Mutating an antibody Fv against a bacterial SET domain methyltransferase

The target was a bacterial SET domain-containing protein-lysine N-methyltransferase, possibly a single domain of the full protein.

Target sequence: MLHIPSLYIAPSPLGGRGVFTSEPLEEGSIIEISPVIVLPAKDLPAIHRTYLHDYYFLWEDGQCAIALGYGSLYNHAEHPVAEYGMDYADQSISFYCIRAIEAGEEITINYIAGGNEKGEIWFEPR

Starting Fv: VH: QVQLQESGPGLVKPSQTLSLTCSFSGFSISAPQTIAGWIRQPSGKGLEWLAYILFDGAKLYNPSLKSRLTISKDTSKNQVSLKITSVTAADTAVYFCARAFKFSILYWGQGTLVTVSS VL: DIQMTQSTSSLSASVGDRVTITCRASQRINNYLAWYQQKPGKAVKLLIYYASKLASGVPSRFSGSGSGTDYTLTISSLQQEDFATYFCQQYYDLPVTFGQGTKLEIK

Predicted starting complex, target first:
Amino acid sequence: MLHIPSLYIAPSPLGGRGVFTSEPLEEGSIIEISPVIVLPAKDLPAIHRTYLHDYYFLWEDGQCAIALGYGSLYNHAEHPVAEYGMDYADQSISFYCIRAIEAGEEITINYIAGGNEKGEIWFEPR
Amino acid sequence: QVQLQESGPGLVKPSQTLSLTCSFSGFSISAPQTIAGWIRQPSGKGLEWLAYILFDGAKLYNPSLKSRLTISKDTSKNQVSLKITSVTAADTAVYFCARAFKFSILYWGQGTLVTVSS
Amino acid sequence: DIQMTQSTSSLSASVGDRVTITCRASQRINNYLAWYQQKPGKAVKLLIYYASKLASGVPSRFSGSGSGTDYTLTISSLQQEDFATYFCQQYYDLPVTFGQGTKLEIK
């Protein structure tokens, strides 16, 4: 697990809580590599019926996953400041800046676009 | 500008297999978190969910129809297909392809009418 | 399976009216409910998700409310383009299921 030390949770104008940075971040910077809890495909209907409905990611082979650290807490924006990529082998999700992010700005991803269109990791896994 | 376009046979004879194809543009059906699928609407009736296919190829079927349904995708063409075997007049409907998120439907196609008739 | 019931199949109203369309689930669905608009010759359009959240590009005269088993779609001031059929859908459990639809017609 890796995340930058400047991450914090605060109330969000987008609703509920959001993940923010206390320091500026440069385009292409890695924000977090979140380990995930992968649930077998048979558990997807069960988790979907719980409060975790809003937090799980689809995984490979019909499975689903809950990202640890801040990974399941980033809010949605249509024009986000970050993207994410799945590493199915290492069971992690990487989050990275797609533009410069200012101190105090909320870090958002696009839930609907499903992350990087190619599904690639921008960097070598640790 | 997400677009979904159904292609279907229009008319199918009873007992035959109904085959439908949906072409997607403006997003990849293999992008993470993407769900594509099919819904139908018999004339003057409510909507019925048929199947979803997940970005990685995993498939979910309506249990009432599962034995007759096959959903598949062709990633290189960005297309999703549905087959319904052993059709009867009850399968006459407008068929919609869909893009979903967490199983709600974000985008619908225009629909294509399929009539099952001798 | 979770059955969704829209008790009113057809509703007549005039431009400018406030319109309410109801939807009832056969069990609690924890606000995992969407509303759709269907017009002849047009693609079905998502209006509301999570019972009350407005989809992108949908006019603010549309709103959703409710909880548990009882949900409503409200159009605060009906416009000419709002005459359509409206469906609710639960996405709490598979199979996802739809209400029968409520057709909103010009009075």
């Amino acid at each position: 697990m890796l995340h930058i030390p400047s991450l914090y949770i605060a109330p969000s104008p987008l609703g509920g809580r959001g993940v923010f940075t206390s320091e500026p971040l440069e385009e292409g910077s890695i924000i977090e590599i979140s380990p995930v809890i992968v649930l077998p495909a048979k558990d997807l209907p069960a988790i979907h019926r719980t409060y975790l409905h809003d937090y799980y990611f689809l995984w490979e082979d019909g499975q689903c996953a809950i990202a640890l650290g801040y990974g399941s807490l980033y809010n949605h924006a249509e024009h986000p400041v970050a993207e994410y990529g799945m590493d199915y082998a290492d069971q992690s999700i990487s989050f990275y800046c797609i533009r410069a992010i200012e101190a105090g700005e909320e870090i958002t991803i696009n839930y609907i676009a499903g992350g990087n269109e190619k599904g690639e990791i921008w960097f070598e896994p640790r | 500008q997400v677009q979904l376009q159904e292609s279907g046979p229009g008319l199918v004879k009873p007992s035959q297999t109904l085959s439908l194809t949906c072409s997607f543009s403006g997003f990849s059906i293999s992008a993470p978190q993407t769900i594509a699928g099919w819904i139908r609407q018999p004339s003057g009736k409510g909507l019925e969910w048929l199947a979803y296919i997940l970005f990685d190829g995993a498939k979910l079927y309506n249990p009432s129809l599962k034995s007759r349904l096959t959903i598949s995708k062709d990633t290189s063409k960005n297309q999703v297909s549905l087959k319904i075997t052993s059709v009867t007049a009850a399968d006459t409907a407008v068929y919609f392809c869909a893009r979903a998120f967490k199983f709600s439907i974000l985008y619908w196609g225009q629909g294509t009418l399929v009539t099952v008739s001798s | 399976d979770i059955q969704m019931t829209q008790s009113t199949s057809s509703l007549s109203a005039s431009v400018g009216d406030r319109v309410t369309i109801t939807c009832r689930a056969s069990q609690r669905i924890n606000n995992y409910l969407a509303w759709y608009q269907q017009k002849p010759g047009k693609a079905v359009k998502l209006l509301i998700y999570y019972a009350s959240k407005l989809a992108s590009g949908v006019p603010s005269r549309f709103s959703g409310s409710g909880s548990g088993t009882d949900y409503t779609l409200t159009i605060s001031s009906l416009q000419q383009e709002d005459f359509a059929t409206y469906f609710c859908q639960q996405y709490y459990d598979l199979p996802v299921t739809f209400g029968q639809g409520t057709k909103l017609e010009i009075k």

The site combined a polar, largely helical stretch from His48 to Asp54, a strand carrying Leu58 near the acidic Glu60 and Asp61, and a hydrophobic patch at Tyr111 and Ile112. Binder residues are marked VH or VL, and unmarked residues belong to the target. Numbering runs sequentially along each chain. All structures and binding effects described here were computed, and none was measured. Each candidate was built on the template, the best design up to that point.

1. VH Ala31His, Asp56Ala and Arg99Ile, with VL Tyr92Gln, were predicted to diminish binding greatly. In the template, VH Asp56 hydrogen-bonded to the backbone of Asp61 and Gly62, VH Arg99 bonded to that of Ile112, and VL Tyr92 lay against Arg49. Alanine and isoleucine side chains cannot form such bonds, but without a reliable pose the cause stayed uncertain.

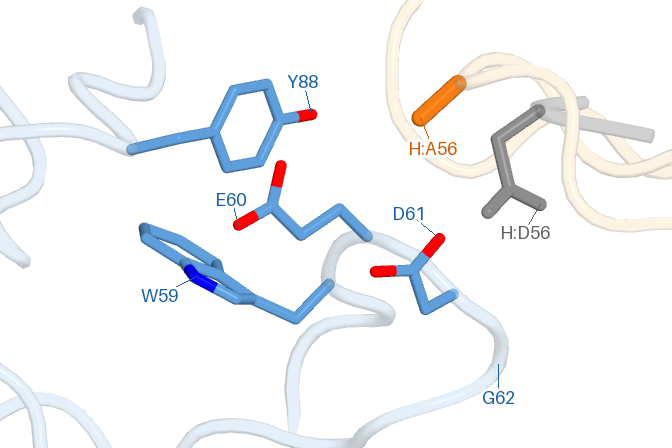
VH Asp56Ala near Glu60, Asp61 and Gly62, with the old side chain gray, the new one orange and target residues blue. Each close-up shows one of several predicted models, with close polar atoms joined by dashes; the text follows the consensus of the predictions, so the two can differ.

2. VL Tyr50Arg and Ser56Arg left predicted binding about unchanged. Both positions had only grazed the target, and the arginines formed salt bridges with Asp54 and Glu78, respectively. The cost of taking charged groups out of water may have offset their attraction. Neither mutation was kept.

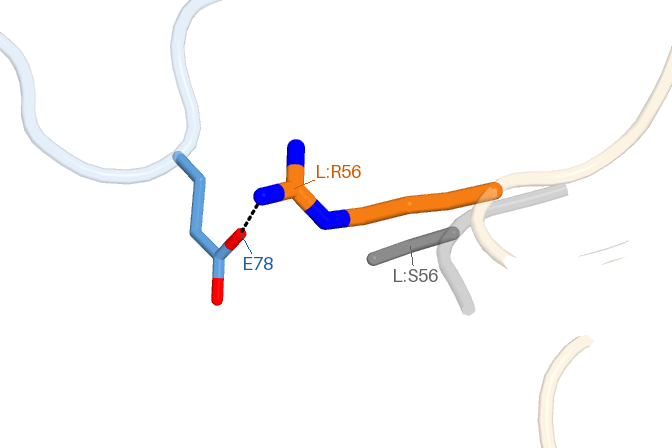
VL Ser56Arg beside Glu78.

3. Pairing VH Phe27Leu with VL Tyr32Asn was predicted to diminish binding sharply, and the Fv could not be placed with confidence. VL Tyr32 had rested on His53, which the shorter asparagine might have covered poorly. VH Phe27 had no stable target contact, although it may have supported its own loop.

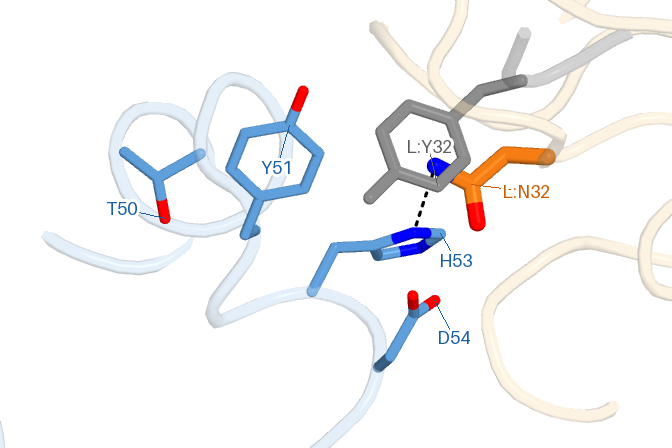
VL Tyr32Asn near Thr50, His53 and Asp54.

4. VL Tyr32Arg and Tyr50Glu were predicted to boost binding, and both entered the template. VL Arg32 preserved the packing against His53 and added hydrogen bonds to that residue and the Thr50 backbone. VL Glu50 also bonded to His53, despite sitting near the like-charged Asp54. This polar network probably suited the helical stretch better than two aromatic rings, though the mutations' separate contributions were unknown.

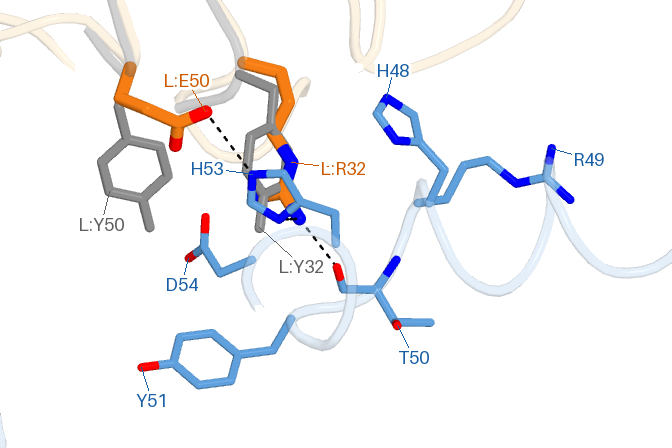
VL Tyr32Arg and Tyr50Glu around Thr50, His53 and Asp54.

5. With VH Gln33Arg and Asp56Trp, predicted binding diminished greatly, and no dependable pose emerged. VH Gln33 had fitted against Phe57 and Leu58 while hydrogen-bonding to the Leu58 backbone, and VH Asp56 had bonded to the neighbouring loop. Larger side chains may have disrupted these close approaches to the main chain.

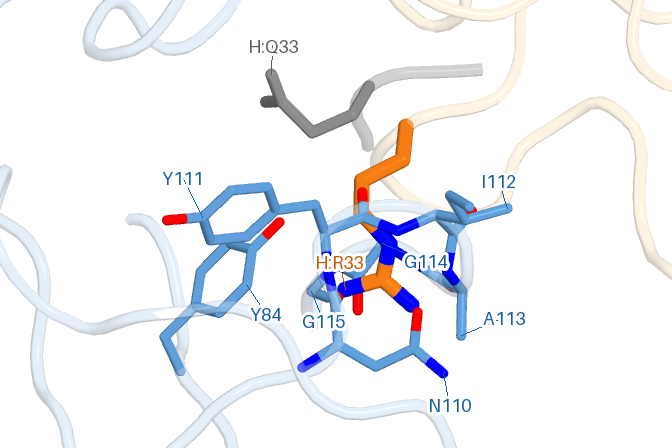
VH Gln33Arg, overlaid on the template's pose, near Tyr84, Tyr111 and Gly114.

6. The candidate carrying VH Lys102Met and VL Arg32Gln showed diminished predicted binding. Methionine still touched Tyr56 but lacked the ammonium group that had bonded to the backbone of His53 and Tyr56. VL Gln32 exchanged hydrogen bonds to Thr50 and His53 for bonds to His48, while VH Phe55 gained contact with Trp59. The new contacts apparently did not make up for removing two positively charged donors.

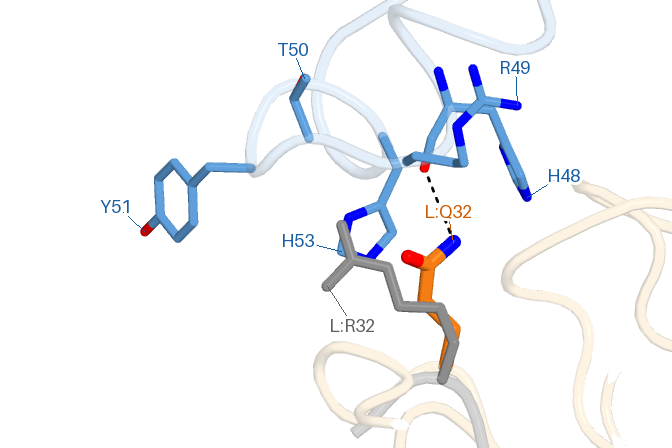
VL Arg32Gln near His48, Thr50 and His53.

7. Together, VH Ala36Val, Asp56Ser and Phe103Trp and VL Lys53Arg were predicted to boost binding, and all four were carried forward. VH Ser56 retained the Glu60 contact and the Gly62 backbone bond while removing a negative charge beside Asp61. The larger ring of VH Trp103 reached Leu44 as well as His48. These two seemed the likeliest contributors, since VH Val36 made no lasting target contact and VL Arg53 only brushed Leu14.

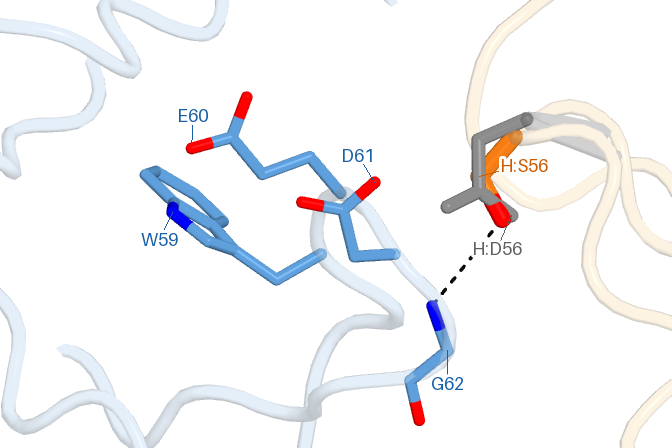
VH Asp56Ser beside Glu60, Asp61 and Gly62.

8. VH Ala31Ser, Phe55Tyr, Ser56Asp and Gly57Asp were predicted to diminish binding. VH Tyr55 added hydrogen bonds to Tyr88 and the backbone of Leu58 and Trp59, but no longer packed against Trp59. VH Asp56 regained its Asp61 backbone bond, VH Ser31 skimmed Ala113 and Asn116, and VH Asp57 found no steady partner. Placing two carboxylates in a loop facing Glu60 and Asp61 may have outweighed the extra bonds.

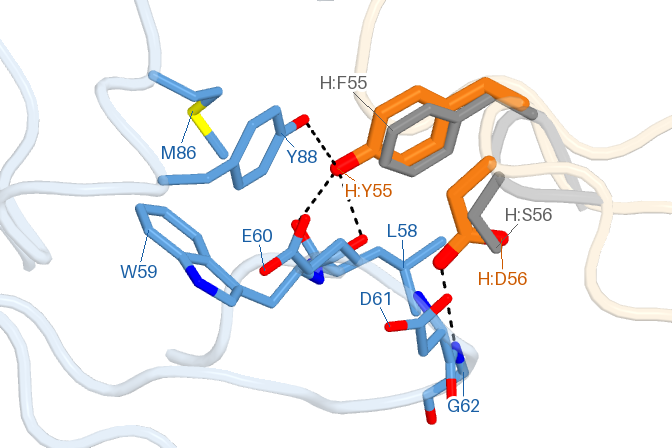
VH Ser56Asp and Phe55Tyr near Leu58, Trp59, Asp61 and Tyr88.

9. Two reversions, VH Trp103Phe and VL Glu50Tyr, diminished predicted binding. Phenylalanine kept the His48 contact but fell short of Leu44, and tyrosine gave up the His53 hydrogen bond for a glancing touch on Asp54. This suggested that at least one of the lost contacts was useful.

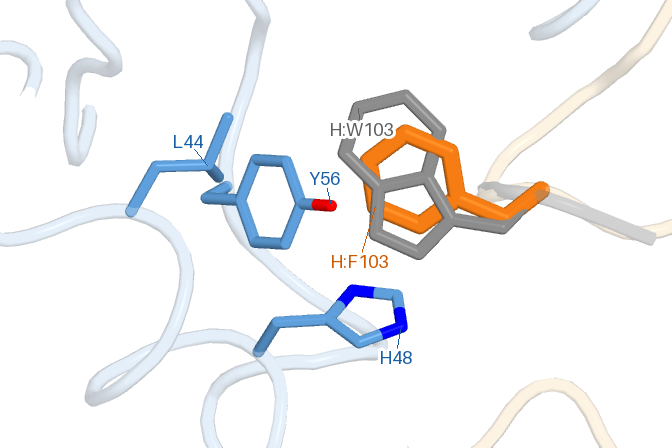
VH Trp103Phe with Leu44, His48 and Tyr56.

10. Combining VH Gln33Tyr, Ser56Thr and Arg99Pro with VL Tyr92Phe was predicted to diminish binding severely. No trustworthy pose was obtained. The three original VH side chains had bonded to the backbone at Leu58, Gly62 and Ile112, respectively. Proline could not replace arginine as a donor and may have bent its loop, while tyrosine may have been too bulky at VH position 33.

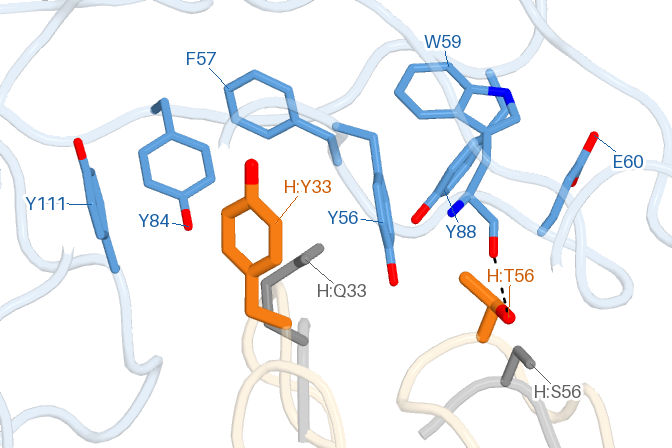
VH Gln33Tyr and Ser56Thr with Phe57, Trp59, Glu60 and Tyr84.

11. For VH Gln33Lys, Ser56Thr and Ala58Arg plus VL Arg32His, predicted binding was greatly diminished, leaving the pose uncertain. The mutations put at risk both the VH Gln33 bond to Leu58 and the VL Arg32 bonds to Thr50 and His53. They also introduced a long side chain where VH Ala58 had just reached Asp61 and Gly62. No single cause could be assigned.

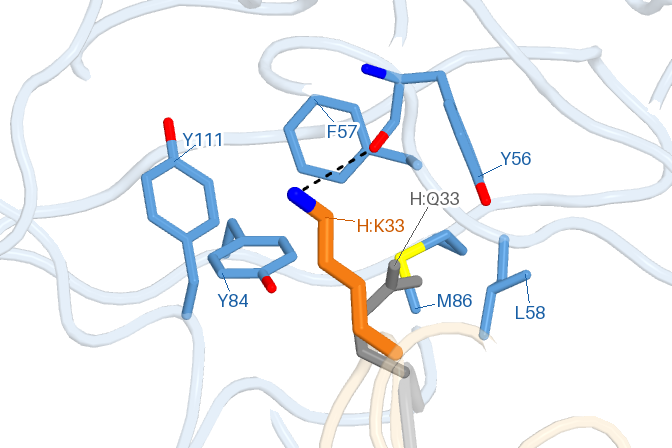
VH Gln33Lys near Phe57, Leu58 and Met86.

12. VH Leu60Glu, with VL Asn30Ser, Arg32Trp and Glu50Tyr, was predicted to diminish binding steeply and gave no reliable complex. VH Leu60 had lacked a steady target contact, and VL Asn30 had only grazed Arg49. The more plausible explanation was the replacement of both polar VL partners of His53 with aromatic rings.

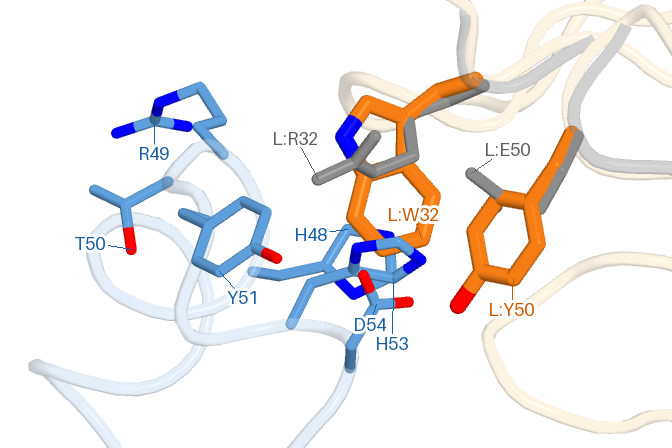
VL Arg32Trp and Glu50Tyr, overlaid on the template's pose, near Thr50, His53 and Asp54.

13. VH Arg99Leu and VL Asp93Ser greatly diminished predicted binding. The first removed the hydrogen bond to the Ile112 backbone, the second removed the salt bridge with Arg49, and neither replacement held a target contact. Other contacts shifted too: VH Lys102 moved one backbone bond from His53 to Asp54, and VH Leu54 left Leu58. Losing two polar anchors may have unsettled the wider interface.

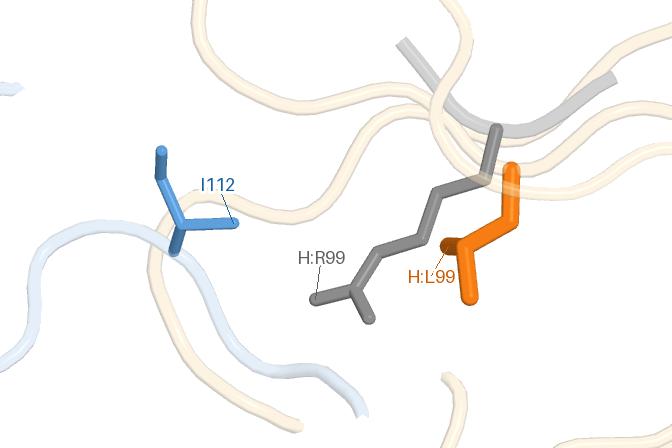
VH Arg99Leu beside Ile112.

14. The reversions VH Ser56Asp and VL Glu50Tyr were predicted to diminish binding sharply. Aspartate recovered a backbone bond to Asp61 but again brought like charges together, while tyrosine lost the bond to His53. Elsewhere, VH Gln33 gained contact with Met86 and VH Leu54 lost contact with Leu58. The drop exceeded that of candidate 9, which shared the VL mutation, consistent with a penalty for negative charge at VH position 56.

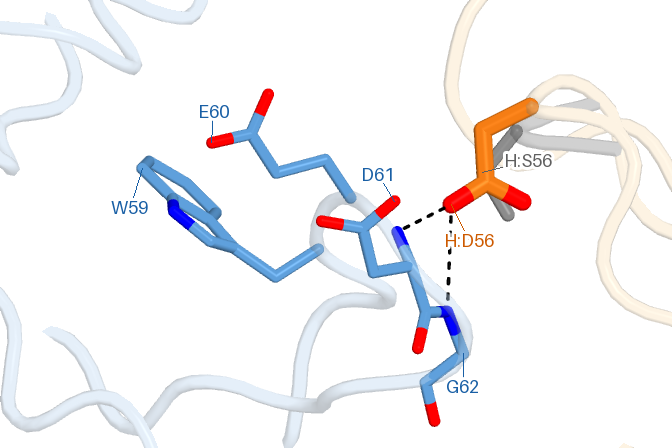
VH Ser56Asp beside Glu60, Asp61 and Gly62.

15. With VH Pro32Arg and VL Asp93Tyr, binding was predicted to diminish greatly, and no convincing pose remained. VH Pro32 had nestled against Met86, Gly115 and Asn116, where a long, flexible arginine may have fitted poorly. Tyrosine also lacked the charge that had paired VL Asp93 with Arg49.

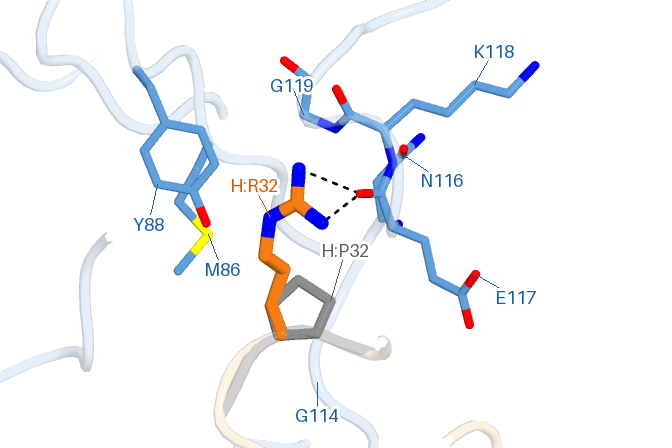
VH Pro32Arg near Met86, Asn116 and Glu117.

16. VH Leu60Glu and VL Pro95Gln were predicted to boost binding and were kept. Neither position held a target contact before or after, so any effect was presumably indirect. VL Leu94 gained packing against Leu44, VH Trp103 reached Leu58, and VL Arg32 traded its His53 hydrogen bond for a salt bridge with Asp54. Removing the proline may have let the adjacent VL Leu94 settle closer, but that mutation was never tested alone.

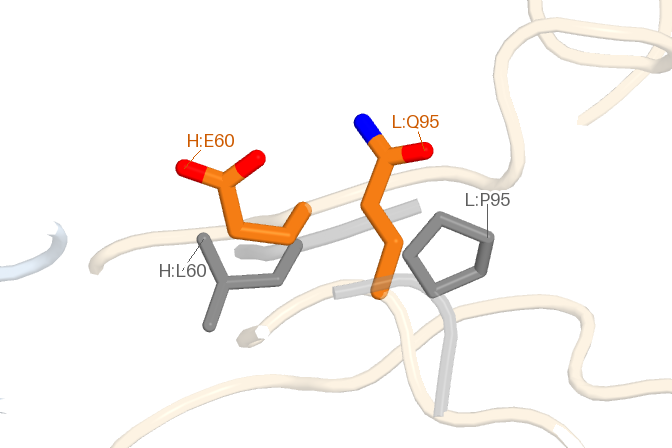
VH Leu60Glu and VL Pro95Gln, with no target residue near enough to be drawn.

Candidate 16 was the best design overall, with predicted binding boosted far beyond that of the starting Fv. It carried VH Ala36Val, Asp56Ser, Leu60Glu and Phe103Trp, together with VL Tyr32Arg, Tyr50Glu, Lys53Arg and Pro95Gln.

Final Fv: VH: QVQLQESGPGLVKPSQTLSLTCSFSGFSISAPQTIVGWIRQPSGKGLEWLAYILFSGAKEYNPSLKSRLTISKDTSKNQVSLKITSVTAADTAVYFCARAFKWSILYWGQGTLVTVSS VL: DIQMTQSTSSLSASVGDRVTITCRASQRINNRLAWYQQKPGKAVKLLIYEASRLASGVPSRFSGSGSGTDYTLTISSLQQEDFATYFCQQYYDLQVTFGQGTKLEIK

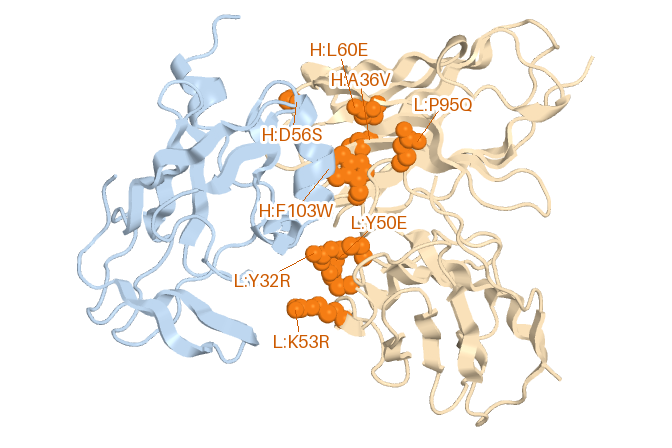
The final complex, with the target pale blue, the binder pale orange and side chains that differ from the start as orange spheres.

Overall, the predictions favored a binder that hydrogen-bonded to the target's backbone: VH Gln33 to Leu58, a small, neutral VH Ser56 to Gly62, and the long, positive VH Arg99 and VH Lys102 to Ile112 and to His53 and Tyr56, respectively. Hydrophobic packing surrounded these bonds. VH Ile35, VH Leu54 and VH Phe55 covered Leu58, VH Phe101 and VH Leu106 met Ile112, and the compact VH Pro32 lay against Met86. A large aromatic at VH position 103 joined VL Leu94 against Leu44 and His48.

Along the polar helical stretch, the predictions favored VL Arg32 together with VL Glu50 near His53 and Asp54, and an acidic VL Asp93 opposite Arg49. They disfavored candidates that returned negative charge to VH position 56, enlarged VH Pro32 or VH Gln33, removed the charged anchors, or restored tyrosine at VL position 50. Extra salt bridges or hydrogen bonds did not guarantee a predicted gain, and because every candidate combined mutations, each single-position preference remained an inference.